Researcher: The site on human calcium homeostasis endoplasmic reticulum protein (CHERP) is largely helical and mixes positive charges with polar and hydrophobic side chains. How does an antibody Fv complement all three?

The target is: ETQLDMNEFDNLLQPIIDTCTKDAISAGKNWMFSNAKSPPHCELMAGHLRNRITADGAHFELRLHLIYLINDVLHHCQRKQARELLAALQKVVVPIYCTSFLAVEEDKQQKIARLLQLWEKNGYFDDSIIQQLQSPALGLG

The starting Fv is: VH: EVQLVQSGAEVKKPGESLRISCKGSGYTFTSYYMHWVRQAPGQGLEWMGGINPSGGRTGYNQKFKGRVTISADKSISTAYLQWSSLKASDTAMYYCARDFWEGYEDYFDYWGQGTLVTVSS VL: AIQLTQSPSSLSASVGDRVTITCRASESVSYMHWYLQKPGQSPQLLIYDASDRATGVPDRFSGSGSGTDFTLKISRVEAEDVGVYYCQQYDDYPLTFGQGTKVEIK

Computed backbone of the complex, before any changes:
């Protein structure tokens, strides 16, 4: 049976949302790796991040700061060869990125677009996903 | 305007203790990690460890763990590197470096002028 | 620990020459940076994230690369570019530097 303490997860996410310090990001990332016990566990965590980031009315800082958490997790997934958590994040990254990109004007879009450049360079996603991220309106469509 | 000013050169004998300092100014000291980097005579740069001045959390290169202590006094915006018992092999230039972090960016953007520590009998 | 190996270890160039320095990592690196230490000075940041110039760095300096192979280029070297160039990774602890490339101007 797949169970996660989502209250504990949210308690770790809140400092990331509020202040986005390096320590807060690390704590959230470490919790996710500690709870990446199976593909369903990974999918629950990734889906929770998707729900928080894509919620109607989510503030840009919430979206950006949680995307920074996702970026740190992707980096460590690649280093640790954590295939199941990486795969779970790959399933949700298009709605996360595209919703966040389309919700803001050009200067904030540039912050998000720098992350796409990094993700492409590091090979976290296949060409199909990258194409959707590069054309956000089509990616949601 | 960002400045990291280190304490002056030191000449010591083996077995003596020493604390050198790095004072940050022109920025919010507790918002940035501070690192110590060693450069032995004629050698390259070697990361020793770092500290988050906000809560005092430290991380060490295993090579130096137990040999040095990294600390900070946030009330005076100062980081420290300390030995309880110096060895001749501790002879080196020591730099502090500020860790710029934003989201995922992580690099040393400002460096102190260096503190030369000479340990000889 | 991620080991970084620079090539060449030293070089001598004339003003106006094109200089190329390489840095090879023992494993894939996402966050590679370059520093210059001029004679008698502290290191200073030149390039971060493989290719982005730090504030105030002239555009004759460029960086490139990904994975395990990274390059720093100086398109037209000047007398003030003398010093030791270091690559540095921030992917994993302990943070490590390359052994350095000494650039002299003849």
């Amino acid at each position: 049976e797949t169970q996660l303490d989502m209250n504990e997860f949210d308690n770790l996410l809140q400092p990331i949302i509020d202040t986005c310090t390096k320590d807060a990001i690390s704590a959230g990332k470490n919790w996710m790796f500690s709870n990446a016990k199976s593909p369903p566990h990974c999918e629950l965590m990734a889906g929770h991040l998707r729900n928080r980031i894509t919620a109607d009315g989510a503030h840009f800082e919430l979206r950006l700061h949680l995307i920074y958490l996702i970026n740190d997790v992707l980096h460590h997934c690649q280093r640790k060869q954590a295939r199941e958590l990486l795969a779970a994040l790959q399933k949700v990254v298009v709605p996360i990125y595209c919703t966040s990109f389309l919700a803001v004007e050009e200067d904030k879009q540039q912050k998000i677009a720098r992350l796409l450049q990094l993700w492409e360079k590091n090979g976290y996603f296949d060409d199909s996903i990258i194409q959707q991220l590069q054309s956000p309106a089509l990616g949601l469509g | 305007e960002v400045q990291l000013v280190q304490s002056g050169a030191e000449v010591k004998k083996p077995g003596e203790s020493l604390r050198i300092s790095c004072k940050g100014s022109g920025y919010t000291f507790t918002s940035y990690y501070m690192h110590w980097v060693r450069q032995a005579p004629g050698q390259g740069l070697e990361w020793m460890g770092g500290i988050n001045p906000s809560g005092g959390r430290t991380g060490y290169n295993q090579k130096f763990k137990g040999r040095v202590t990294i600390s900070a006094d946030k009330s005076i915006s100062t980081a420290y590197l300390q030995w309880s018992s110096l060895k001749a092999s501790d002879t080196a230039m020591y730099y502090c470096a500020r860790d710029f972090w934003e989201g995922y960016e992580d690099y040393f953007d400002y460096w102190g002028q260096g503190t030369l520590v000479t340990v000889s009998s | 620990a991620i080991q970084l190996t620079q090539s060449p270890s030293s070089l001598s160039a004339s003003v106006g020459d094109r200089v190329t320095i390489t840095c090879r990592a023992s494993e894939s690196v996402s966050y590679m940076h370059w520093y210059l230490q001029k004679p008698g000075q502290s290191p200073q940041l030149l390039i971060y994230d493989a290719s982005d110039r730090a504030t105030g760095v002239p555009d004759r300096f460029s960086g490139s690369g990904s994975g395990t192979d990274f390059t720093l280029k100086i398109s037209r070297v000047e007398a003030e570019d003398v010093g030791v160039y270091y690559c540095q990774q921030y992917d994993d602890y302990p943070l490590t530097f390359g052994q350095g490339t000494k650039v002299e101007i003849k």

Modeller: Every structure and outcome here is computed, with no measured affinity behind it. Binder residues carry VH or VL, and unprefixed residues are CHERP's. Numbering runs sequentially along each chain.

Researcher: VH W101, in CDR-H3, rests against C20, T21, K22 and I25. Does VH W101→Q improve binding?

Modeller: No, it is predicted to be a large regression. The mutant cannot be placed reliably on the target. Glutamine probably cannot replace the indole's broad nonpolar surface, and the starting design remains the baseline.

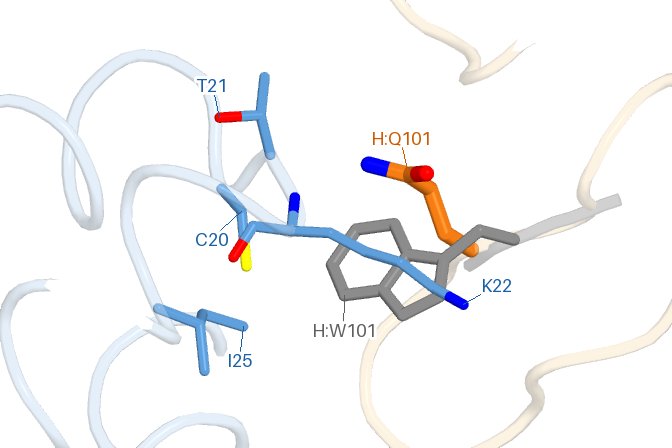
VH W101→Q beside C20, T21, K22 and I25, with the old side chain gray, the new one orange and target residues blue. Each close-up shows one of several predicted models, with close polar atoms joined by dashes; the text goes by what most predictions agree on, which may be fewer bonds.

Researcher: VL S30, in CDR-L1, hydrogen-bonds to N122. Is binding gained or reduced with VL S30→L?

Modeller: Predicted binding is reduced, so serine stays. Leucine touches H75, N122 and Y124, but its side chain cannot hydrogen-bond. VL Y31 also loses N71 and L118, and VL D49 loses its salt bridge to R114. Nonpolar bulk here seems to unsettle its neighbours.

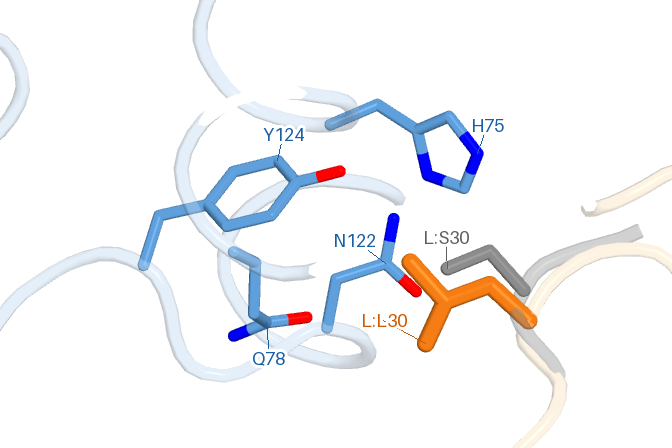
VL S30→L beside H75, Q78, N122 and Y124.

Researcher: Is VL S30→N, replacing that same partner of N122, a better binder than the baseline?

Modeller: Yes, it is predicted to be better and becomes the baseline. Asparagine hydrogen-bonds to H75, Q78 and Y124, lies against H75 and N122, and makes a backbone hydrogen bond with K121, though VL S66 loses contact with K121. Asparagine is near leucine in size, so the likely advantage is an amide that both donates and accepts hydrogen bonds.

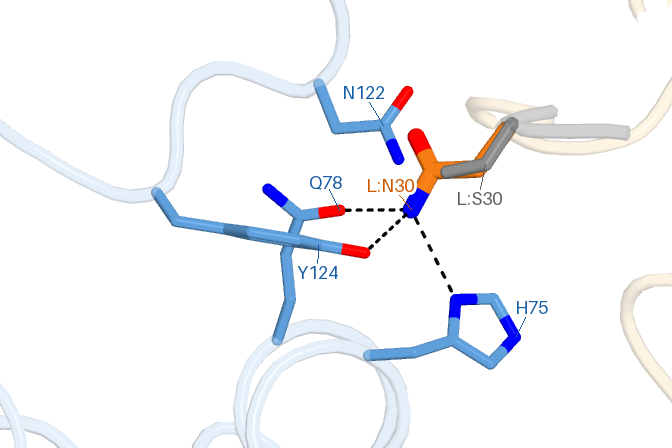
VL S30→N beside H75, Q78, N122 and Y124.

Researcher: VH G103 in CDR-H3 grazes Y68, while VL D92 in CDR-L3 forms a salt bridge with R79. True or false: VH G103→M + VL D92→S changes binding very little.

Modeller: False; predicted binding deteriorates sharply, and both are discarded. No dependable bound arrangement emerges. Replacing a flexible glycine and removing a charge pair could each hurt, but this mutant cannot separate them.

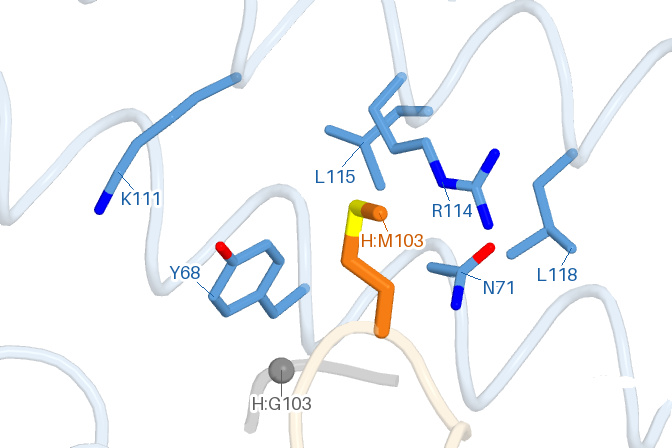
VH G103→M beside Y68, N71, K111, R114, L115 and L118.

Researcher: VH E102 in CDR-H3 has no lasting target contact, and VL Y90 in CDR-L3 hydrogen-bonds to K22. Is VH E102→S + VL Y90→W an improvement?

Modeller: No, modelled binding is neither better nor worse, so the baseline stands. The serine just brushes Y68, as the tryptophan does K22. VL D49 gains a salt bridge to K121 while VL Y31 loses L118, so gains may offset losses.

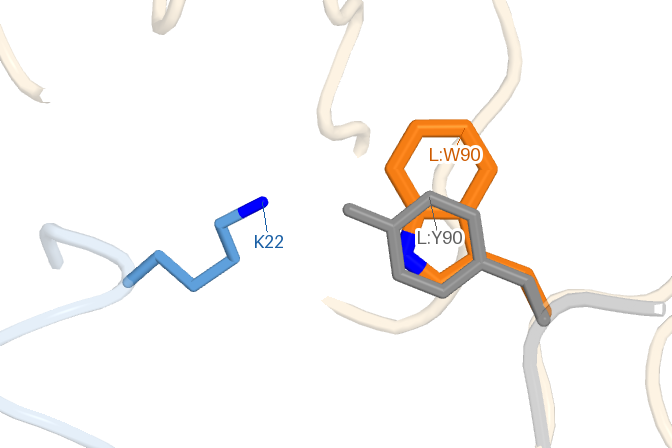
VL Y90→W beside K22.

Researcher: VH D99, in CDR-H3, pairs its charge with K22. Is binding gained or reduced with VH D99→E?

Modeller: Neither, by prediction, and aspartate stays. Glutamate preserves the salt bridge, suggesting that either acid's length fits. VL Y93 replaces VL Y90 in hydrogen-bonding to K22.

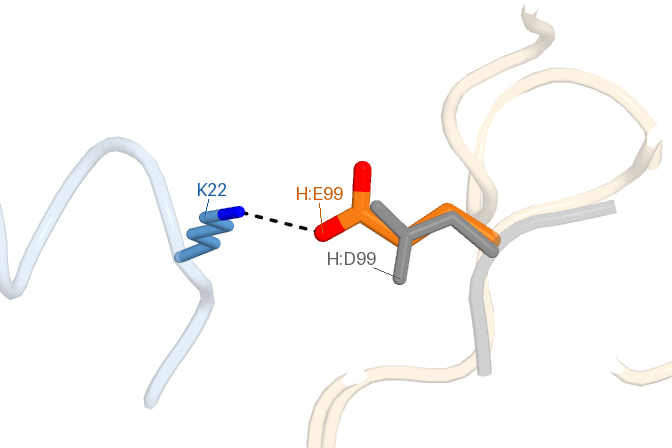
VH D99→E beside K22.

Researcher: VL R24 in CDR-L1 has no regular target partner, and VL D52 in CDR-L2 only skims R114 in this baseline. Is VL R24→S + VL D52→N the better binder?

Modeller: No, they are predicted to be on par, and neither mutation is kept. Neither new residue engages CHERP, although VL A50 now meets K121. There is apparently little to lose here.

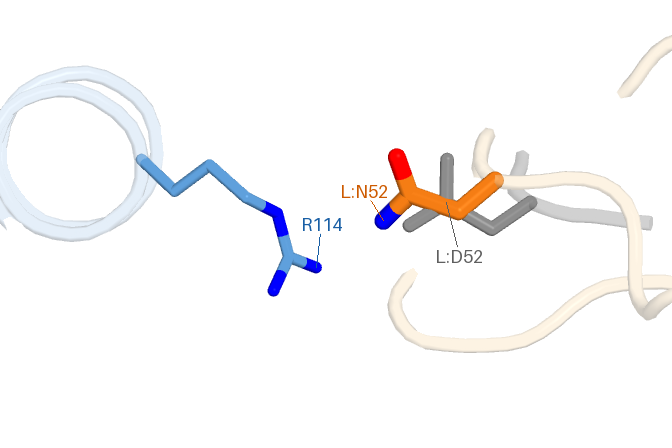
VL D52→N beside R114.

Researcher: In CDR-L1, VL S28 grazes R79 and VL M32 makes no consistent contact; VL Y90 still bonds to K22. True or false: VL S28→Q + VL M32→L + VL Y90→W changes binding very little.

Modeller: False; predicted binding improves, and all three enter the baseline. Glutamine hydrogen-bonds to the backbone of N122, while the leucine and tryptophan hold no target contact. Glutamine's longer reach is a plausible explanation, but no mutant isolates it.

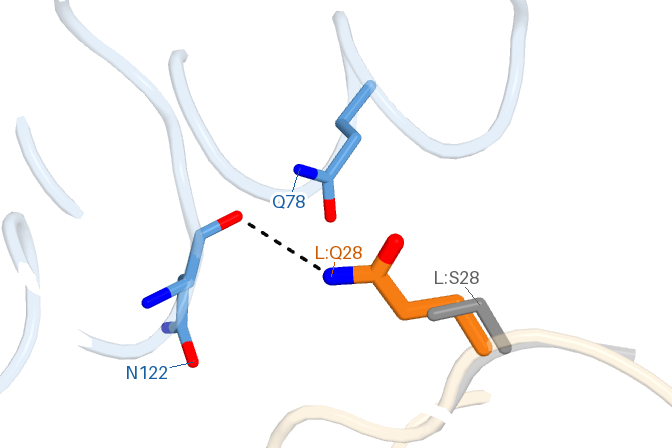
VL S28→Q beside Q78 and N122.

Researcher: VH Y104 in CDR-H3 lies against Y68, R114, L115 and L118, hydrogen-bonding to R114. VL N30 has its polar network, and VL Y31 bonds to N71 while touching H75 and L118. Does VH Y104→W + VL N30→D + VL Y31→H improve binding?

Modeller: No, the prediction is a large regression, and none is kept. Tryptophan contacts Y68, K111 and both leucines but loses R114, as does VL D49. Aspartate bonds to H75, N122 and Y124, losing Q78 and K121. Histidine retains only L118. These losses probably outweigh gains such as a salt bridge from VH E102 to K111, though no single mutation can be blamed.

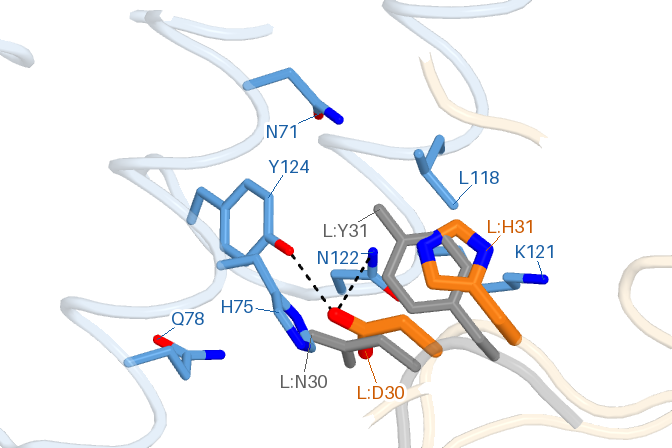
VL N30→D + VL Y31→H beside N71, H75, Q78, L118, K121, N122 and Y124.

Researcher: Neither VL R24 nor VL H33, both in CDR-L1, steadily touches CHERP. Is binding gained or reduced with VL R24→S + VL H33→Y?

Modeller: Neither; computed binding is about unchanged, and the baseline holds. The replacements also find no target partner, which probably explains it.

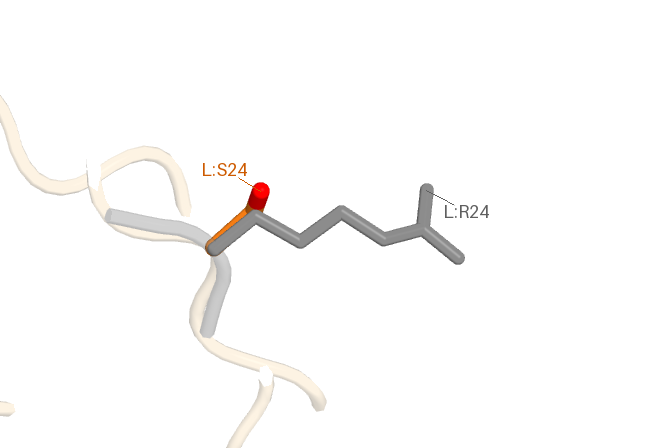
VL R24→S, with no target residue close enough to draw.

Researcher: VH M34, in CDR-H1, also lacks a stable target contact. Is VH M34→I the better binder?

Modeller: No, it is expected to bind comparably, so methionine stays. Isoleucine does not engage CHERP either. VH Y33 and VH R57 add packing against D23, without evident benefit.

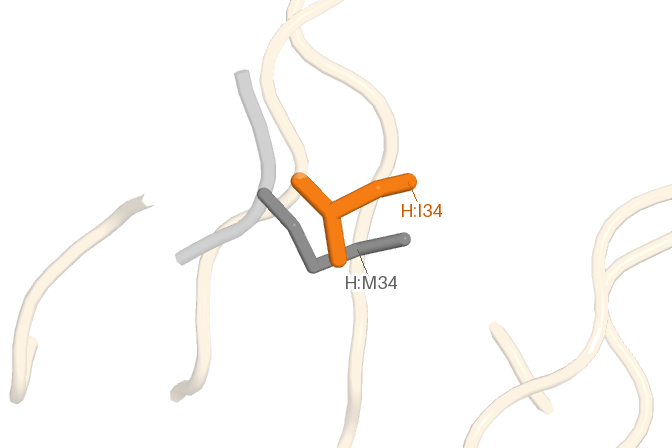
VH M34→I, with no target residue close enough to draw.

Researcher: VH R57, in CDR-H2, forms a salt bridge with D23, whereas VL H33 has no target partner. True or false: VH R57→T + VL H33→Y changes binding very little.

Modeller: True, as modelled, and neither is adopted. Neither replacement holds a contact, the salt bridge disappears, and VH Y104 loses L118. The contacts do not explain why this costs so little.

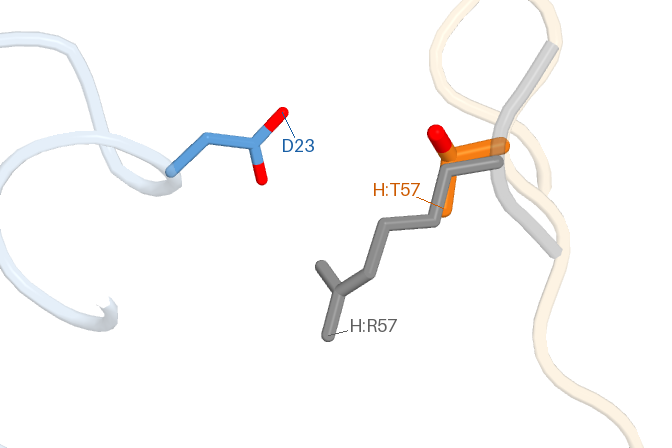
VH R57→T beside D23.

Researcher: VH G50 in CDR-H2 makes no persistent contact, and VH D106 in CDR-H3 forms a salt bridge with K22. Is VH G50→A + VH D106→E an improvement?

Modeller: Yes, a slight predicted improvement, and both join the baseline. Glutamate keeps the bridge and also lies along K22, while alanine finds no target partner. VH Y33 adds packing against D23, and VL D49 loses R114. The extra methylene may help, but alanine could contribute indirectly.

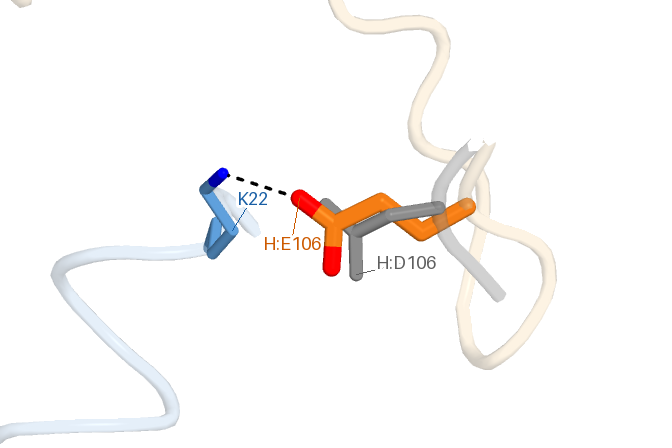
VH D106→E beside K22.

Researcher: VH G103 still only brushes Y68. Is binding gained or reduced with VH G103→M alone?

Modeller: Predicted binding is reduced, so glycine stays. Methionine settles against Y68 and K111, and VH Y104 gains contacts too, so the contacts do not explain the decline. The loop may need glycine's backbone freedom, which would also fit the earlier double mutant.

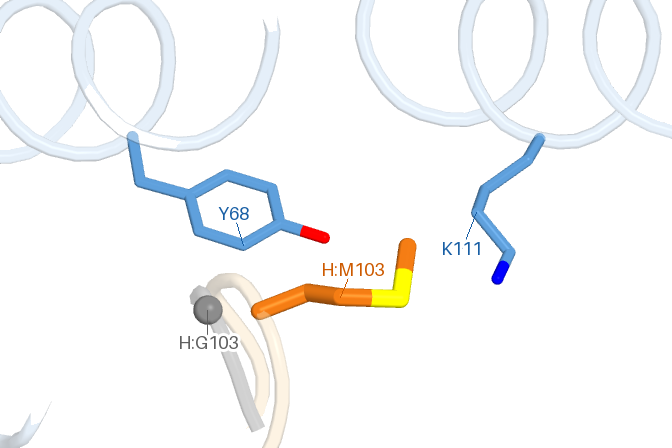
VH G103→M beside Y68 and K111.

Researcher: Which design is best overall?

Modeller: It carries VH G50→A + VH D106→E + VL S28→Q + VL S30→N + VL M32→L + VL Y90→W. It is predicted to bind far better than the start, with a confidently modelled interface.

Its sequence is: VH: EVQLVQSGAEVKKPGESLRISCKGSGYTFTSYYMHWVRQAPGQGLEWMGAINPSGGRTGYNQKFKGRVTISADKSISTAYLQWSSLKASDTAMYYCARDFWEGYEEYFDYWGQGTLVTVSS VL: AIQLTQSPSSLSASVGDRVTITCRASEQVNYLHWYLQKPGQSPQLLIYDASDRATGVPDRFSGSGSGTDFTLKISRVEAEDVGVYYCQQWDDYPLTFGQGTKVEIK

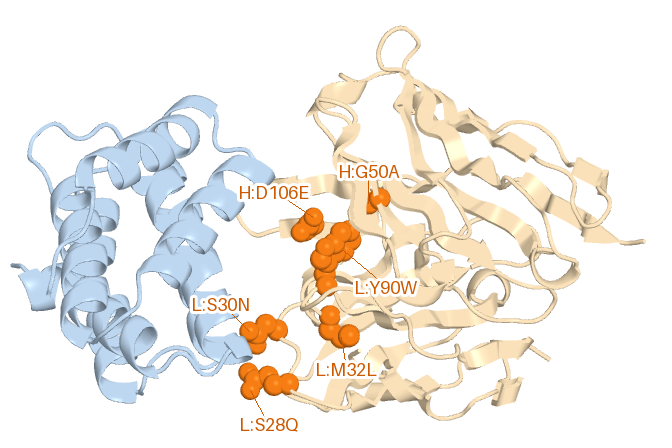
The final complex, with CHERP pale blue, the Fv pale orange and side chains that differ from the start as orange spheres.

Researcher: What does this target want from a binder?

Modeller: The predictions favor aromatics on the hydrophobic patches: VH W101 against C20, T21, K22 and I25, VH Y104 against Y68, L115 and L118, and VL Y31 against H75 and L118. The favored design meets positive charges with acids: VH D99 and VH E106 at K22, VH E105 and VL D52 at R114, and VL E27 and VL D92 at R79, though most are not tested individually. Around H75, Q78, N122 and Y124, the predictions favor amides, clearly VL N30 and possibly VL Q28.

They disfavor glutamine at VH 101, leucine at VL 30 and methionine in place of VH G103. They also caution against combinations that remove the acid at VL D92, or disturb VH Y104, VL N30 and VL Y31 together.